Side-chain swaps in a minibinder against a Pseudomonas TIGR02444 family protein

The target is a TIGR02444 family protein from Pseudomonas, or possibly one domain of it. Its site combines a helical surface, bearing a tryptophan and some acidic residues, with nearby loops whose backbone is available for hydrogen bonding.

Target sequence: MNELQQVEAGVMLRRFAEGVYEQPGVEPLLLDLQDNHGCDVLLLLYACWLGQRREAASFSRWEAIVDWHWPWQAQVVTPLRTARRFLKGREDSADLYVKVKGCELEAELLQLERLASHDRGEALDIRRDDSVEEQLAACCDAQGIELSAALRGRLDRLAVLAAPL

Starting binder, 89 residues: MSEETEALKRELKRLQNSFQRNSESGALSEVLEQALDLLAEIDRADIPEEDRRVLRRQAKFLIGVTIPNIIAVDPSRREELERIGEAVA

Structure prediction before any mutation:
């Protein structure tokens, strides 16, 4: 894939993510998955995107994605999120809160665009009846997250809300 | 990949998740302590040197990001934690 096609893939993934966030119920569900289940929301959105495109990623491919993403999450996203949460609701720093929130969002969107370029392999068909659900489960496994019944129910809900766009 | 490598890898990911979930100094201190124990376990494990090199780098990275996060919420530990970070580096 040439450089122009990789840039276009990044834009398409970003637009997909924006479309999913606009679906009623998705943002609260993603926050619940992040806050109560430890899921990386950007990786969940990528799993939805792969599943809807009928592309499969093996467990080892997911492990490589998670390992590649971790330094950015730990060094850029997490510190910004911590700062934003500390600033939230403090009227004397409301303008700073907005700026830090914007930086956090940009850091996430930049990484999402990079992910589309980083993880370019051959498209492989997967089984239609569980394609998004299967990728969501593999994504969580690669993050080291145990799939409780509660988590599976929320991932199934996400798969429904993200499809079709 | 050996069973021992996979077990160390699972423990590393568990600690990474704990780091991501926690911003309180007590919980982050537990992550740091367990990451230091994990680094020592990686060093003594009977695993391929290539696997050891990767796991050691990842464990040191986790220690290196955890320390500043503890200091941010408990500055009284700065001197102690900076010494630990230098010893690991």
């Amino acid at each position: 894939m040439n450089e122009l096609q990789q840039v276009e893939a990044g834009v398409m993934l970003r637009r997909f993510a924006e479309g999913v966030y606009e679906q009623p119920g998705v943002e609260p569900l993603l926050l619940d998955l992040q806050d109560n289940h430890g899921c990386d929301v950007l990786l969940l959105l990528y799993a939805c995107w792969l599943g809807q495109r009928r592309e499969a990623a093996s467990f080892s491919r997911w492990e490589a994605i998670v390992d590649w993403h971790w330094p950015w999450q730990a060094q850029v996203v997490t510190p910004l999120r911590t700062a934003r949460r500390f600033l939230k609701g403090r009227e004397d720093s409301a303008d700073l809160y907005v700026k830090v929130k914007g930086c956090e969002l940009e850091a996430e969107l930049l990484q999402l665009e990079r992910l589309a370029s980083h993880d370019r392999g051959e498209a492989l068909d997967i089984r239609r009846d569980d394609s998004v659900e299967e990728q969501l489960a593999a994504c969580c496994d690669a993050q080291g997250i145990e799939l409780s019944a509660a988590l599976r129910g929320r991932l199934d809900r996400l798969a429904v809300l993200a499809a079709p766009l | 990949m050996s069973e021992e490598t996979e077990a160390l890898k699972r423990e590393l990911k568990r600690l990474q998740n704990s780091f991501q979930r926690n911003s309180e100094s007590g919980a982050l201190s537990e992550v740091l302590e367990q990451a230091l124990d994990l680094l020592a376990e990686i060093d003594r494990a009977d695993i391929p040197e290539e696997d050891r090199r990767v796991l050691r780098r990842q464990a040191k990275f986790l220690i290196g990001v955890t320390i500043p996060n503890i200091i941010a919420v408990d500055p009284s530990r700065r001197e102690e934690l900076e010494r630990i970070g230098e010893a690991v580096a």

All the structures and binding effects here are computed, and none is measured. Each round makes one or more swaps in the parent sequence, meaning the best design so far.

At the start, binder Q16, F19 and Q20 on helix 1 and F61 on helix 3 gather around target W70, while binder V65 rests on target A74. Binder K9 forms a salt bridge with target E63, and binder N17 and R21 hydrogen bond to the target's backbone.

Round 1. Upon swapping in K9R, K13M and Q16V, the complex is predicted to form less readily. All three sit on helix 1. Arginine keeps the charge facing target E63, methionine replaces a lysine that only grazes target A142, Q143 and G144, and valine puts a shorter, branched side chain by target W70. The variant has no reliable pose, so I can't assign blame, and the parent sequence stays.

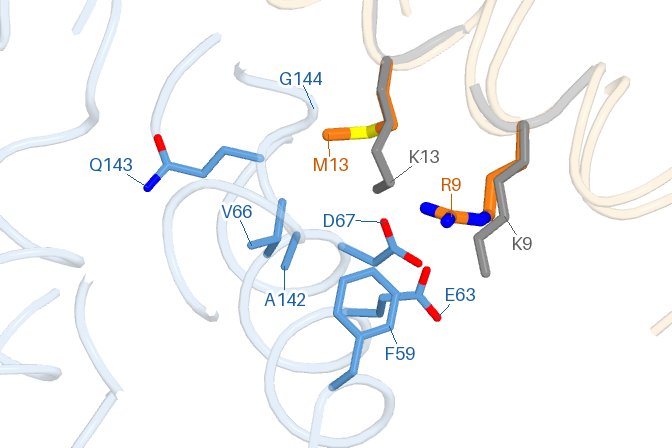
K13M and K9R overlaid on the parent's pose near target E63, D67 and Q143, with old side chains gray, new ones orange and target residues blue. These views use one predicted model apiece and draw its polar contacts as dashes; a bond that most other predictions lack is treated as absent in the text.

Round 2. The short version for Q16E, F19Y and R21Q: likely worse binding in the model. In the parent, Q16 lies against target W70, F19 covers target W70, A74 and T78, and R21 bonds to the backbone of target H37. The swaps make helix 1 more negative, which may suit this partly acidic site poorly, but there is no dependable pose to check that against.

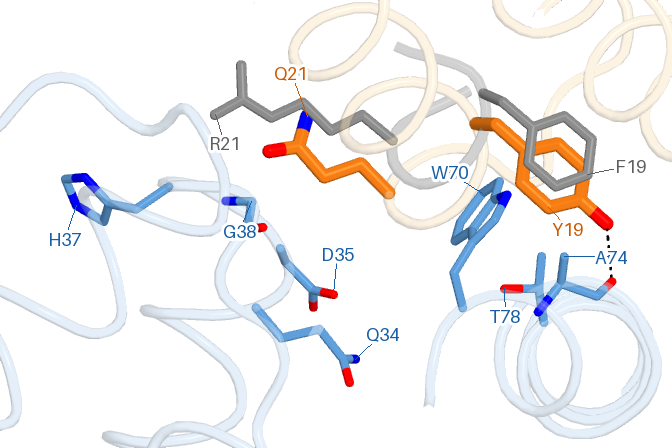
F19Y and R21Q with target H37, G38, W70, A74 and T78.

Round 3. The way I see it, N69L is a predicted gain for binding. The asparagine on helix 3 has no steady partner, whereas leucine settles against target P79. A nonpolar side chain is a natural match for a proline ring, which plausibly explains the gain. Elsewhere, binder L62 meets target W70, binder N17 moves its backbone bond from target Q143 to G38, and binder R21 bonds to the backbone of target N36. Binder E6 also stops crowding the like charge of target E63. N69L is carried forward.

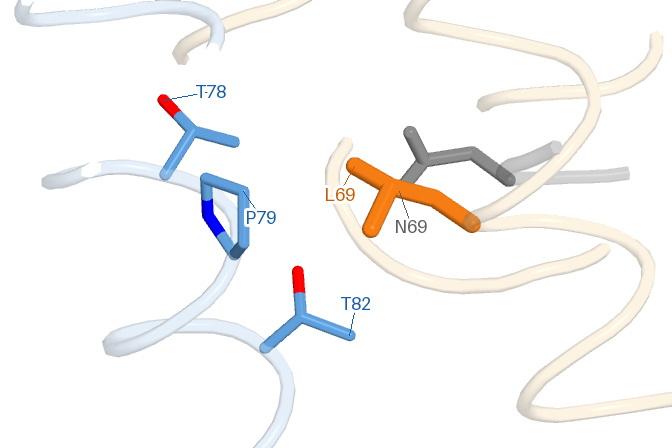
N69L beside target T78, P79 and T82.

Round 4. Evaluated together, R10D, L69D and V73I give a binder predicted to bind far more weakly than the parent sequence. Binder R10 has no steady contact and V73 only brushes target T82, so my main suspect is the aspartate replacing leucine against target P79. Burying a charge there should be costly, though the variant can't be placed with confidence.

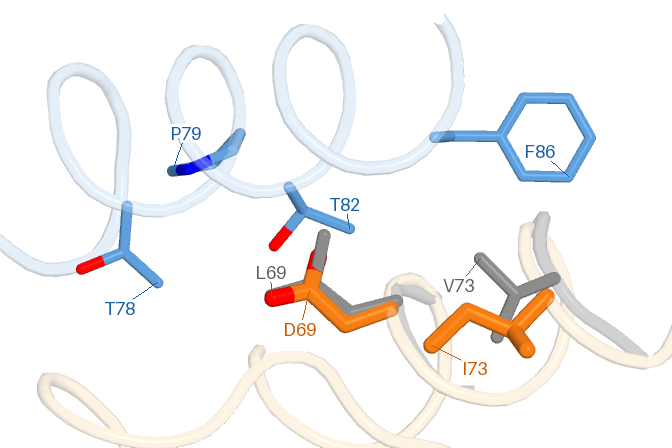
L69D and V73I overlaid on the parent's pose near target P79, T82 and F86.

Round 5. When you put S23M, F61H and V73M into the binder, predicted affinity falls sharply. Loop residue S23 gives up the hydroxyl that bonds to target R85. F61, which spans target W70, P71, A74 and Q75, becomes a smaller, more polar ring, and position 73 grows longer near target T82. Either of the first two could explain the loss, but no trustworthy pose emerges.

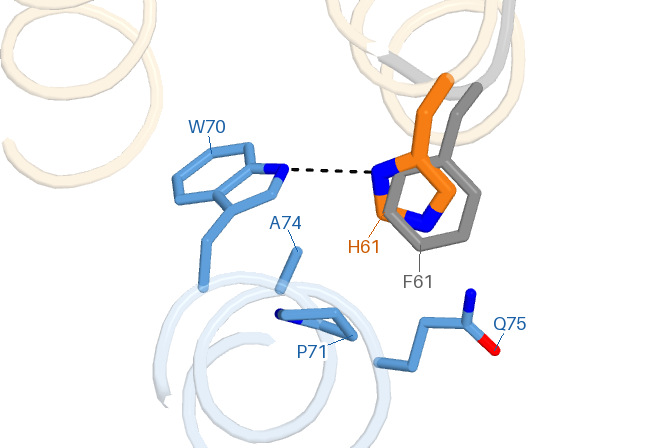
F61H with target W70, P71, A74 and Q75.

Round 6. Upon making Q20E and S23D, the modelled complex forms far less readily. Binder Q20 bonds to the backbone of target G38 and C39 while lying against target D40 and Q73. Glutamate can't donate hydrogen bonds as the amide does, and it would bring a negative charge next to D40. That is an inference from the parent, since the variant's pose is uncertain and the serine facing target R85 changes too.

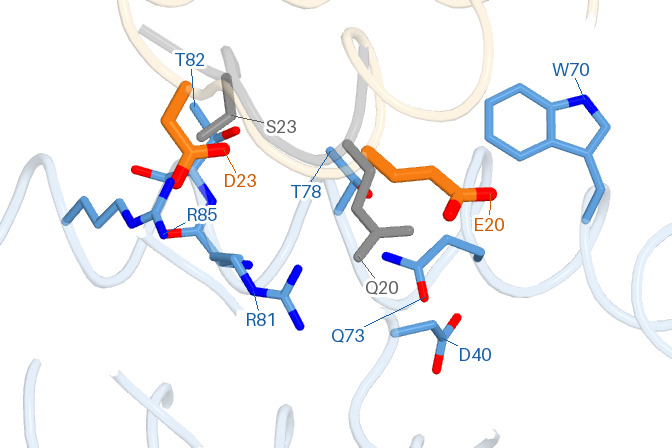
Q20E and S23D overlaid on the parent's pose near target D40, Q73 and R85.

Round 7. The short version for N17E and L69K: much worse predicted binding. Binder N17 bonds to the backbone of target G38 and touches target I145, while binder L69 sits on target P79. Both swaps put charge against nonpolar side chains, which may be the trouble, although no reliable pose confirms it.

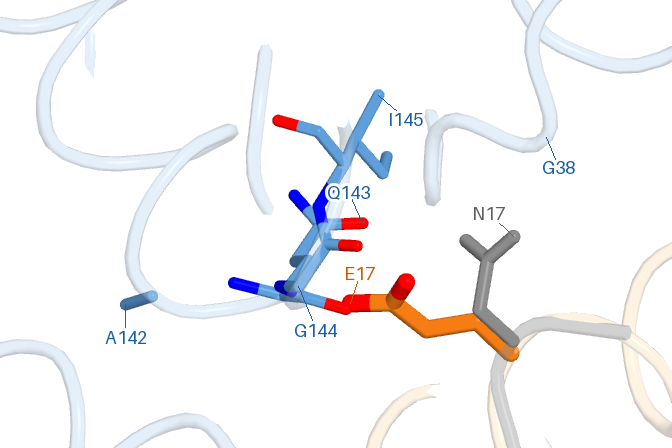
N17E overlaid on the parent's pose near target G38, Q143 and I145.

Round 8. The way I see it, Q20R is a non-event for predicted binding. Arginine keeps the contacts with target D40 and Q73 and the bond to the G38 backbone, trading the C39 bond for one to Q143. Meanwhile binder N17 loses its own bond to target G38. The gains and losses seem to cancel, and the parent sequence keeps Q20.

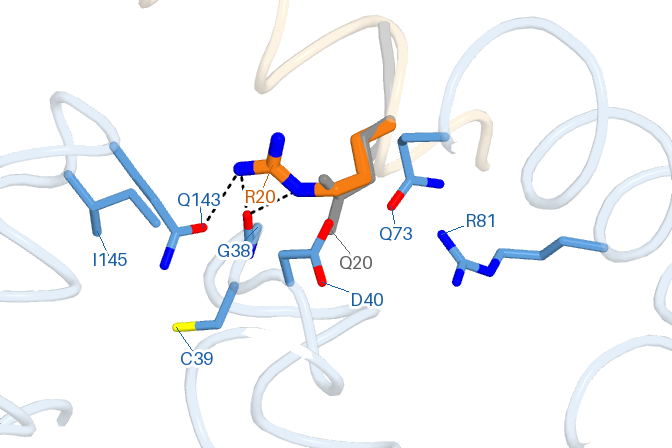
Q20R among target G38, C39, D40, Q73 and Q143.

Round 9. With N17K and F19S evaluated, the binder is expected to bind far more weakly than the parent sequence. Serine is too small to replace a ring covering target W70, A74 and T78, and lysine removes the amide that bonds to target G38. I suspect the missing ring, but the swaps come together and leave no clear pose.

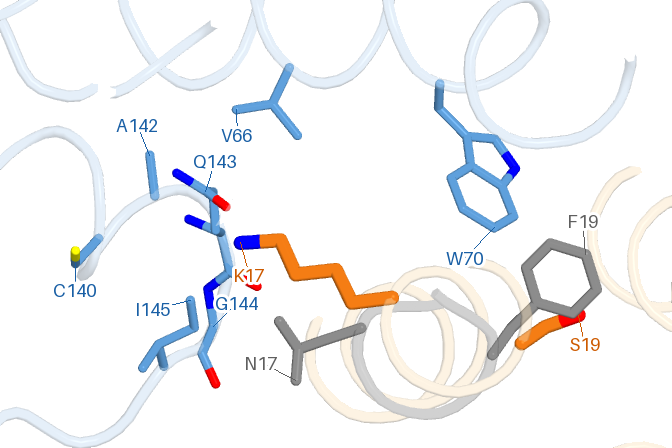
N17K and F19S overlaid on the parent's pose near target W70, Q143 and I145.

Round 10. When you put R21N into the binder, computed affinity drops steeply. Binder R21 reaches from helix 1 to the backbone of target N36 and lies across target G38. In this parent, the much shorter, neutral asparagine apparently can't make up for those contacts, and the binder no longer docks convincingly.

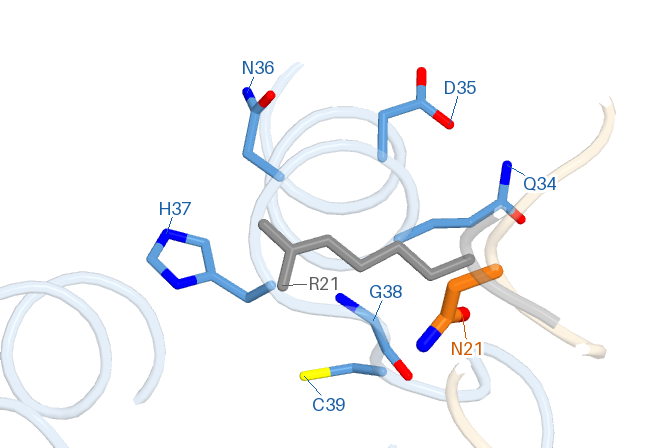
R21N overlaid on the parent's pose near target Q34, N36 and G38.

Round 11. Upon introducing K13L and Q20S, the complex is predicted to form far less readily. In the current parent, K13 forms a salt bridge with target D67, which leucine can't do. Serine at 20 is probably too short to reach target G38, C39, D40 and Q73 as glutamine does. The pose is unresolved, and this round can't separate the two effects.

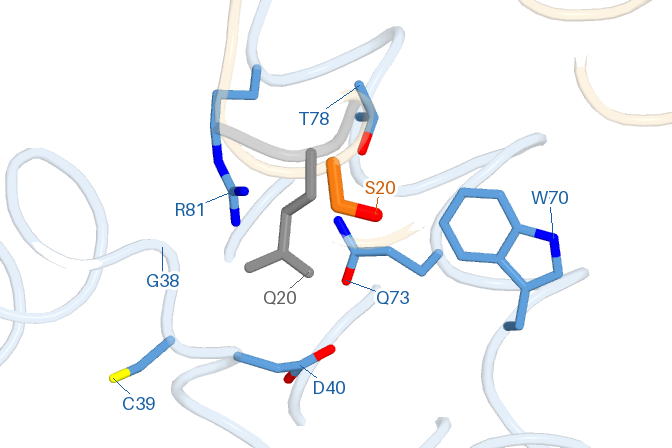
Q20S overlaid on the parent's pose near target G38, C39, D40 and Q73.

Round 12. The short version for R10T and E24N: binding is expected to be much worse. Binder R10 on helix 1 has no lasting contact, and loop residue E24 only skims target R85. The variant has no reliable pose, and the contacts don't explain a loss this large.

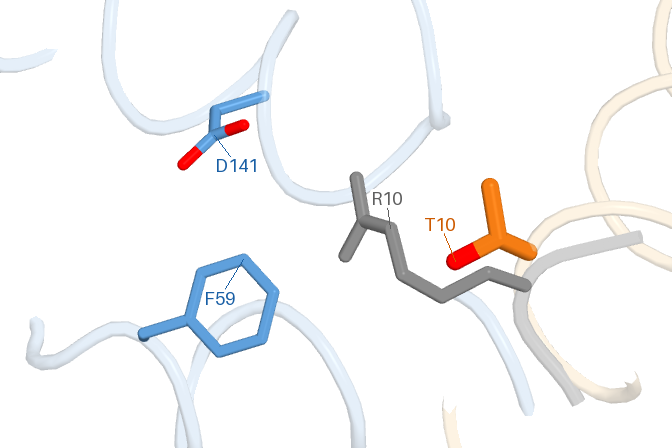
R10T with target F59 and D141.

Round 13. The way I see it, K9F is a large predicted loss for binding. Phenylalanine can't keep the lysine's salt bridge with target E63, and the binder finds no convincing placement. As this is a lone swap, it suggests that the acidic patch prefers a positive partner to a greasy ring.

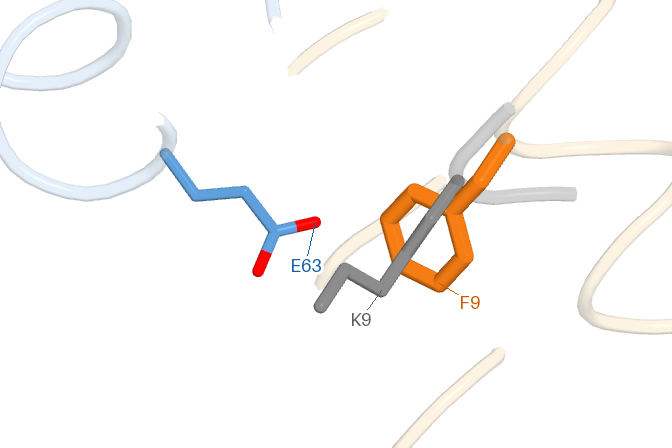
K9F beside target E63.

Round 14. Evaluated alone, N17R gives a binder predicted to bind more weakly than the parent sequence. Arginine leaves the backbone of target G38 for that of Q143 and G144, and rests on G144 and I145. Binder R21 loses its bond to target N36, binder K13 switches from target D67 to E63, and binder S23 picks up target T82. The arginine looks well accommodated, so the cost may lie in the rearrangement around it.

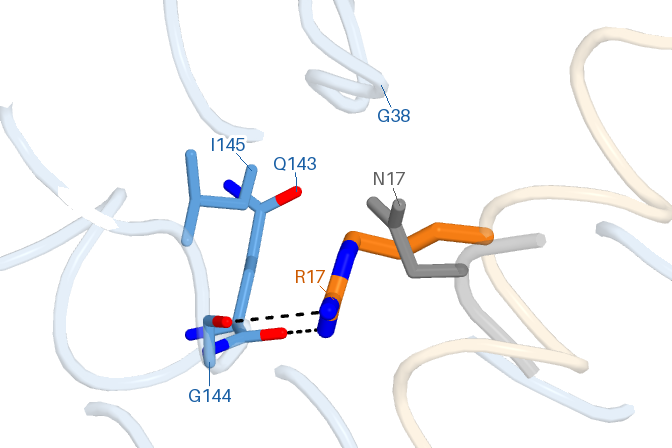
N17R with target G38, Q143, G144 and I145.

Round 15. When you put K13N and R21Q into the binder, modelled affinity falls a long way. Helix 1 loses two positive side chains, one paired with target D67 and the other reaching target N36 and G38. Shorter neutral amides may replace neither, though the pose is too uncertain to tell. The parent sequence still carries only N69L.

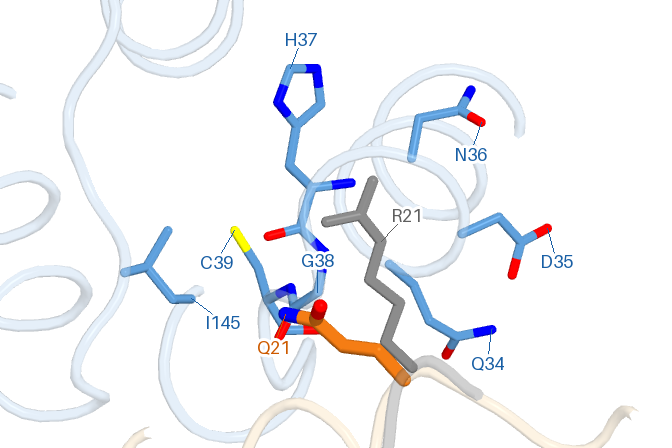
R21Q overlaid on the parent's pose near target N36, H37 and G38.

Round 16. Upon making F19Y and Q20R, the complex is predicted to form more readily. Tyrosine keeps the ring contacts with target W70, A74 and T78 and adds a hydrogen bond to the A74 backbone. Arginine preserves the bonds to target G38 and C39 and still lies against D40 and Q73. Binder N17 shifts from target G38 to Q143, while binder K9 and R21 lose their links to target E63 and N36, respectively.

Since Q20R alone is neutral, the tyrosine probably makes the difference, by itself or together with arginine. Its presence in the losing round 2 shows how companions can obscure a swap's value. Both swaps are carried forward.

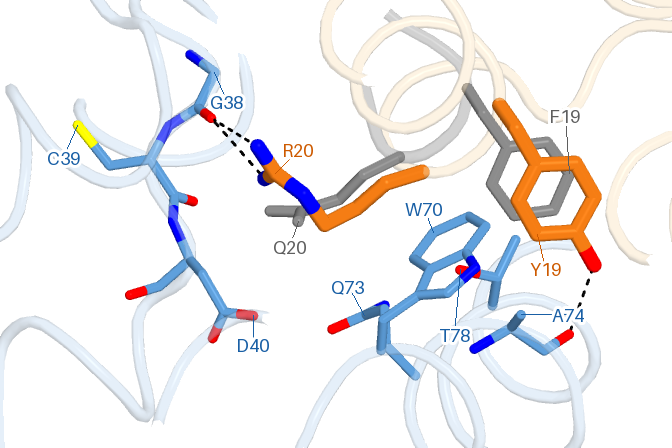
Q20R and F19Y with target G38, D40, W70 and A74.

Round 17. The short version for K13L and E33S: likely better binding, as modelled. Position 13 trades its salt bridge with target D67 for packing against target Q143 and G144, and binder K9 takes over D67. Binder R10 pairs with target D141 and binder R20 bonds to target Q143, although binder L69 leaves target P79. Position 33 on helix 2 has no steady contact before or after, but an indirect contribution is possible. The contrast with K13L in round 11 may reflect having arginine rather than serine at 20. Both swaps join the parent sequence.

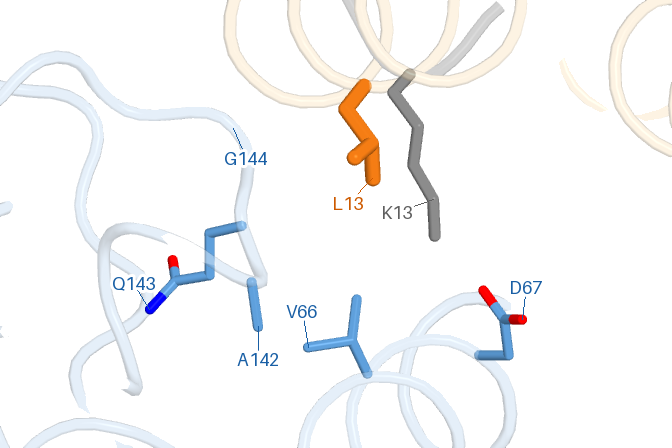
K13L with target D67, Q143 and G144.

Round 18. The way I see it, K9R, N17R and R21N together are a predicted gain for binding. Binder R9 bridges both target E63 and D67, where lysine reaches only D67. Binder R17 keeps the bond to the target Q143 backbone and adds packing against G38 and I145. Binder N21 bonds to the backbone of target Q34, replacing arginine's bonds to D35, N36 and R85, and binder R10 gains contact with target G144.

N17R and R21N each lose when tried alone in an earlier parent. Perhaps a long side chain at 17 and a short one at 21 share the space around target G38 well, but K9R and the intervening swaps could matter too. All three are kept.

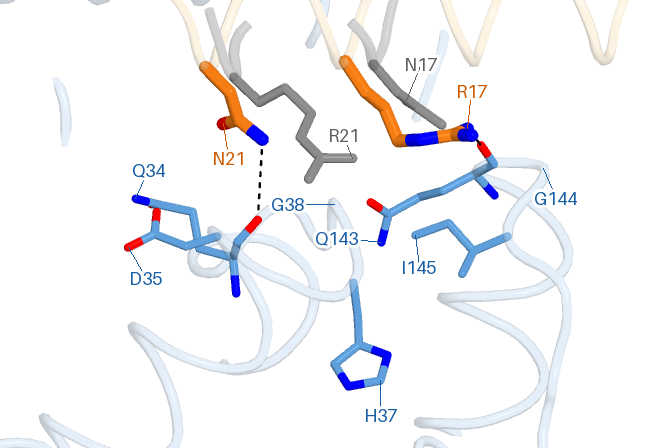
R21N and N17R with target Q34, G38, Q143 and I145.

That makes the round 18 design the best overall, predicted to bind far better than the start. It carries K9R, K13L, N17R, F19Y, Q20R, R21N, E33S and N69L.

Final sequence: MSEETEALRRELLRLQRSYRNNSESGALSEVLSQALDLLAEIDRADIPEEDRRVLRRQAKFLIGVTIPLIIAVDPSRREELERIGEAVA

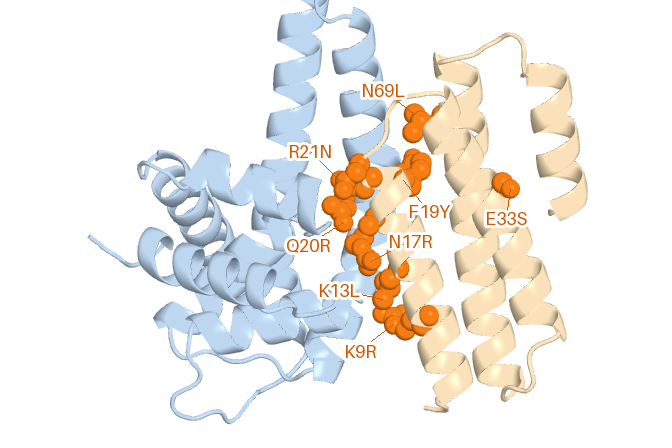
The whole final complex, with the target pale blue, the binder pale orange and side chains that differ from the start as orange spheres.

For this target, the predictions favor close packing around its W70 and A74, supplied by aromatic rings at binder 19 and 61 with support from Q16, L62 and V65. Tyrosine at 19 also reaches the target backbone. Leucine suits binder 69, near target P79 and finally against T82, and binder S23 offers a hydroxyl to target R85.

Along helix 1, they favor a positive side chain at 9 for target E63 and D67, and a long hydrogen bond donor at 20 for the target's G38 loop. Leucine at 13, arginine at 17 and asparagine at 21 are favored in the final combination, but each also appears in a losing variant, so I wouldn't transplant them singly.

The predictions argue against phenylalanine at 9 and, less directly because the swaps come in groups, against small or more polar replacements for the rings such as serine at 19 or histidine at 61, charge at 69, a short side chain at 20, and added acidic residues along the binding face of helix 1.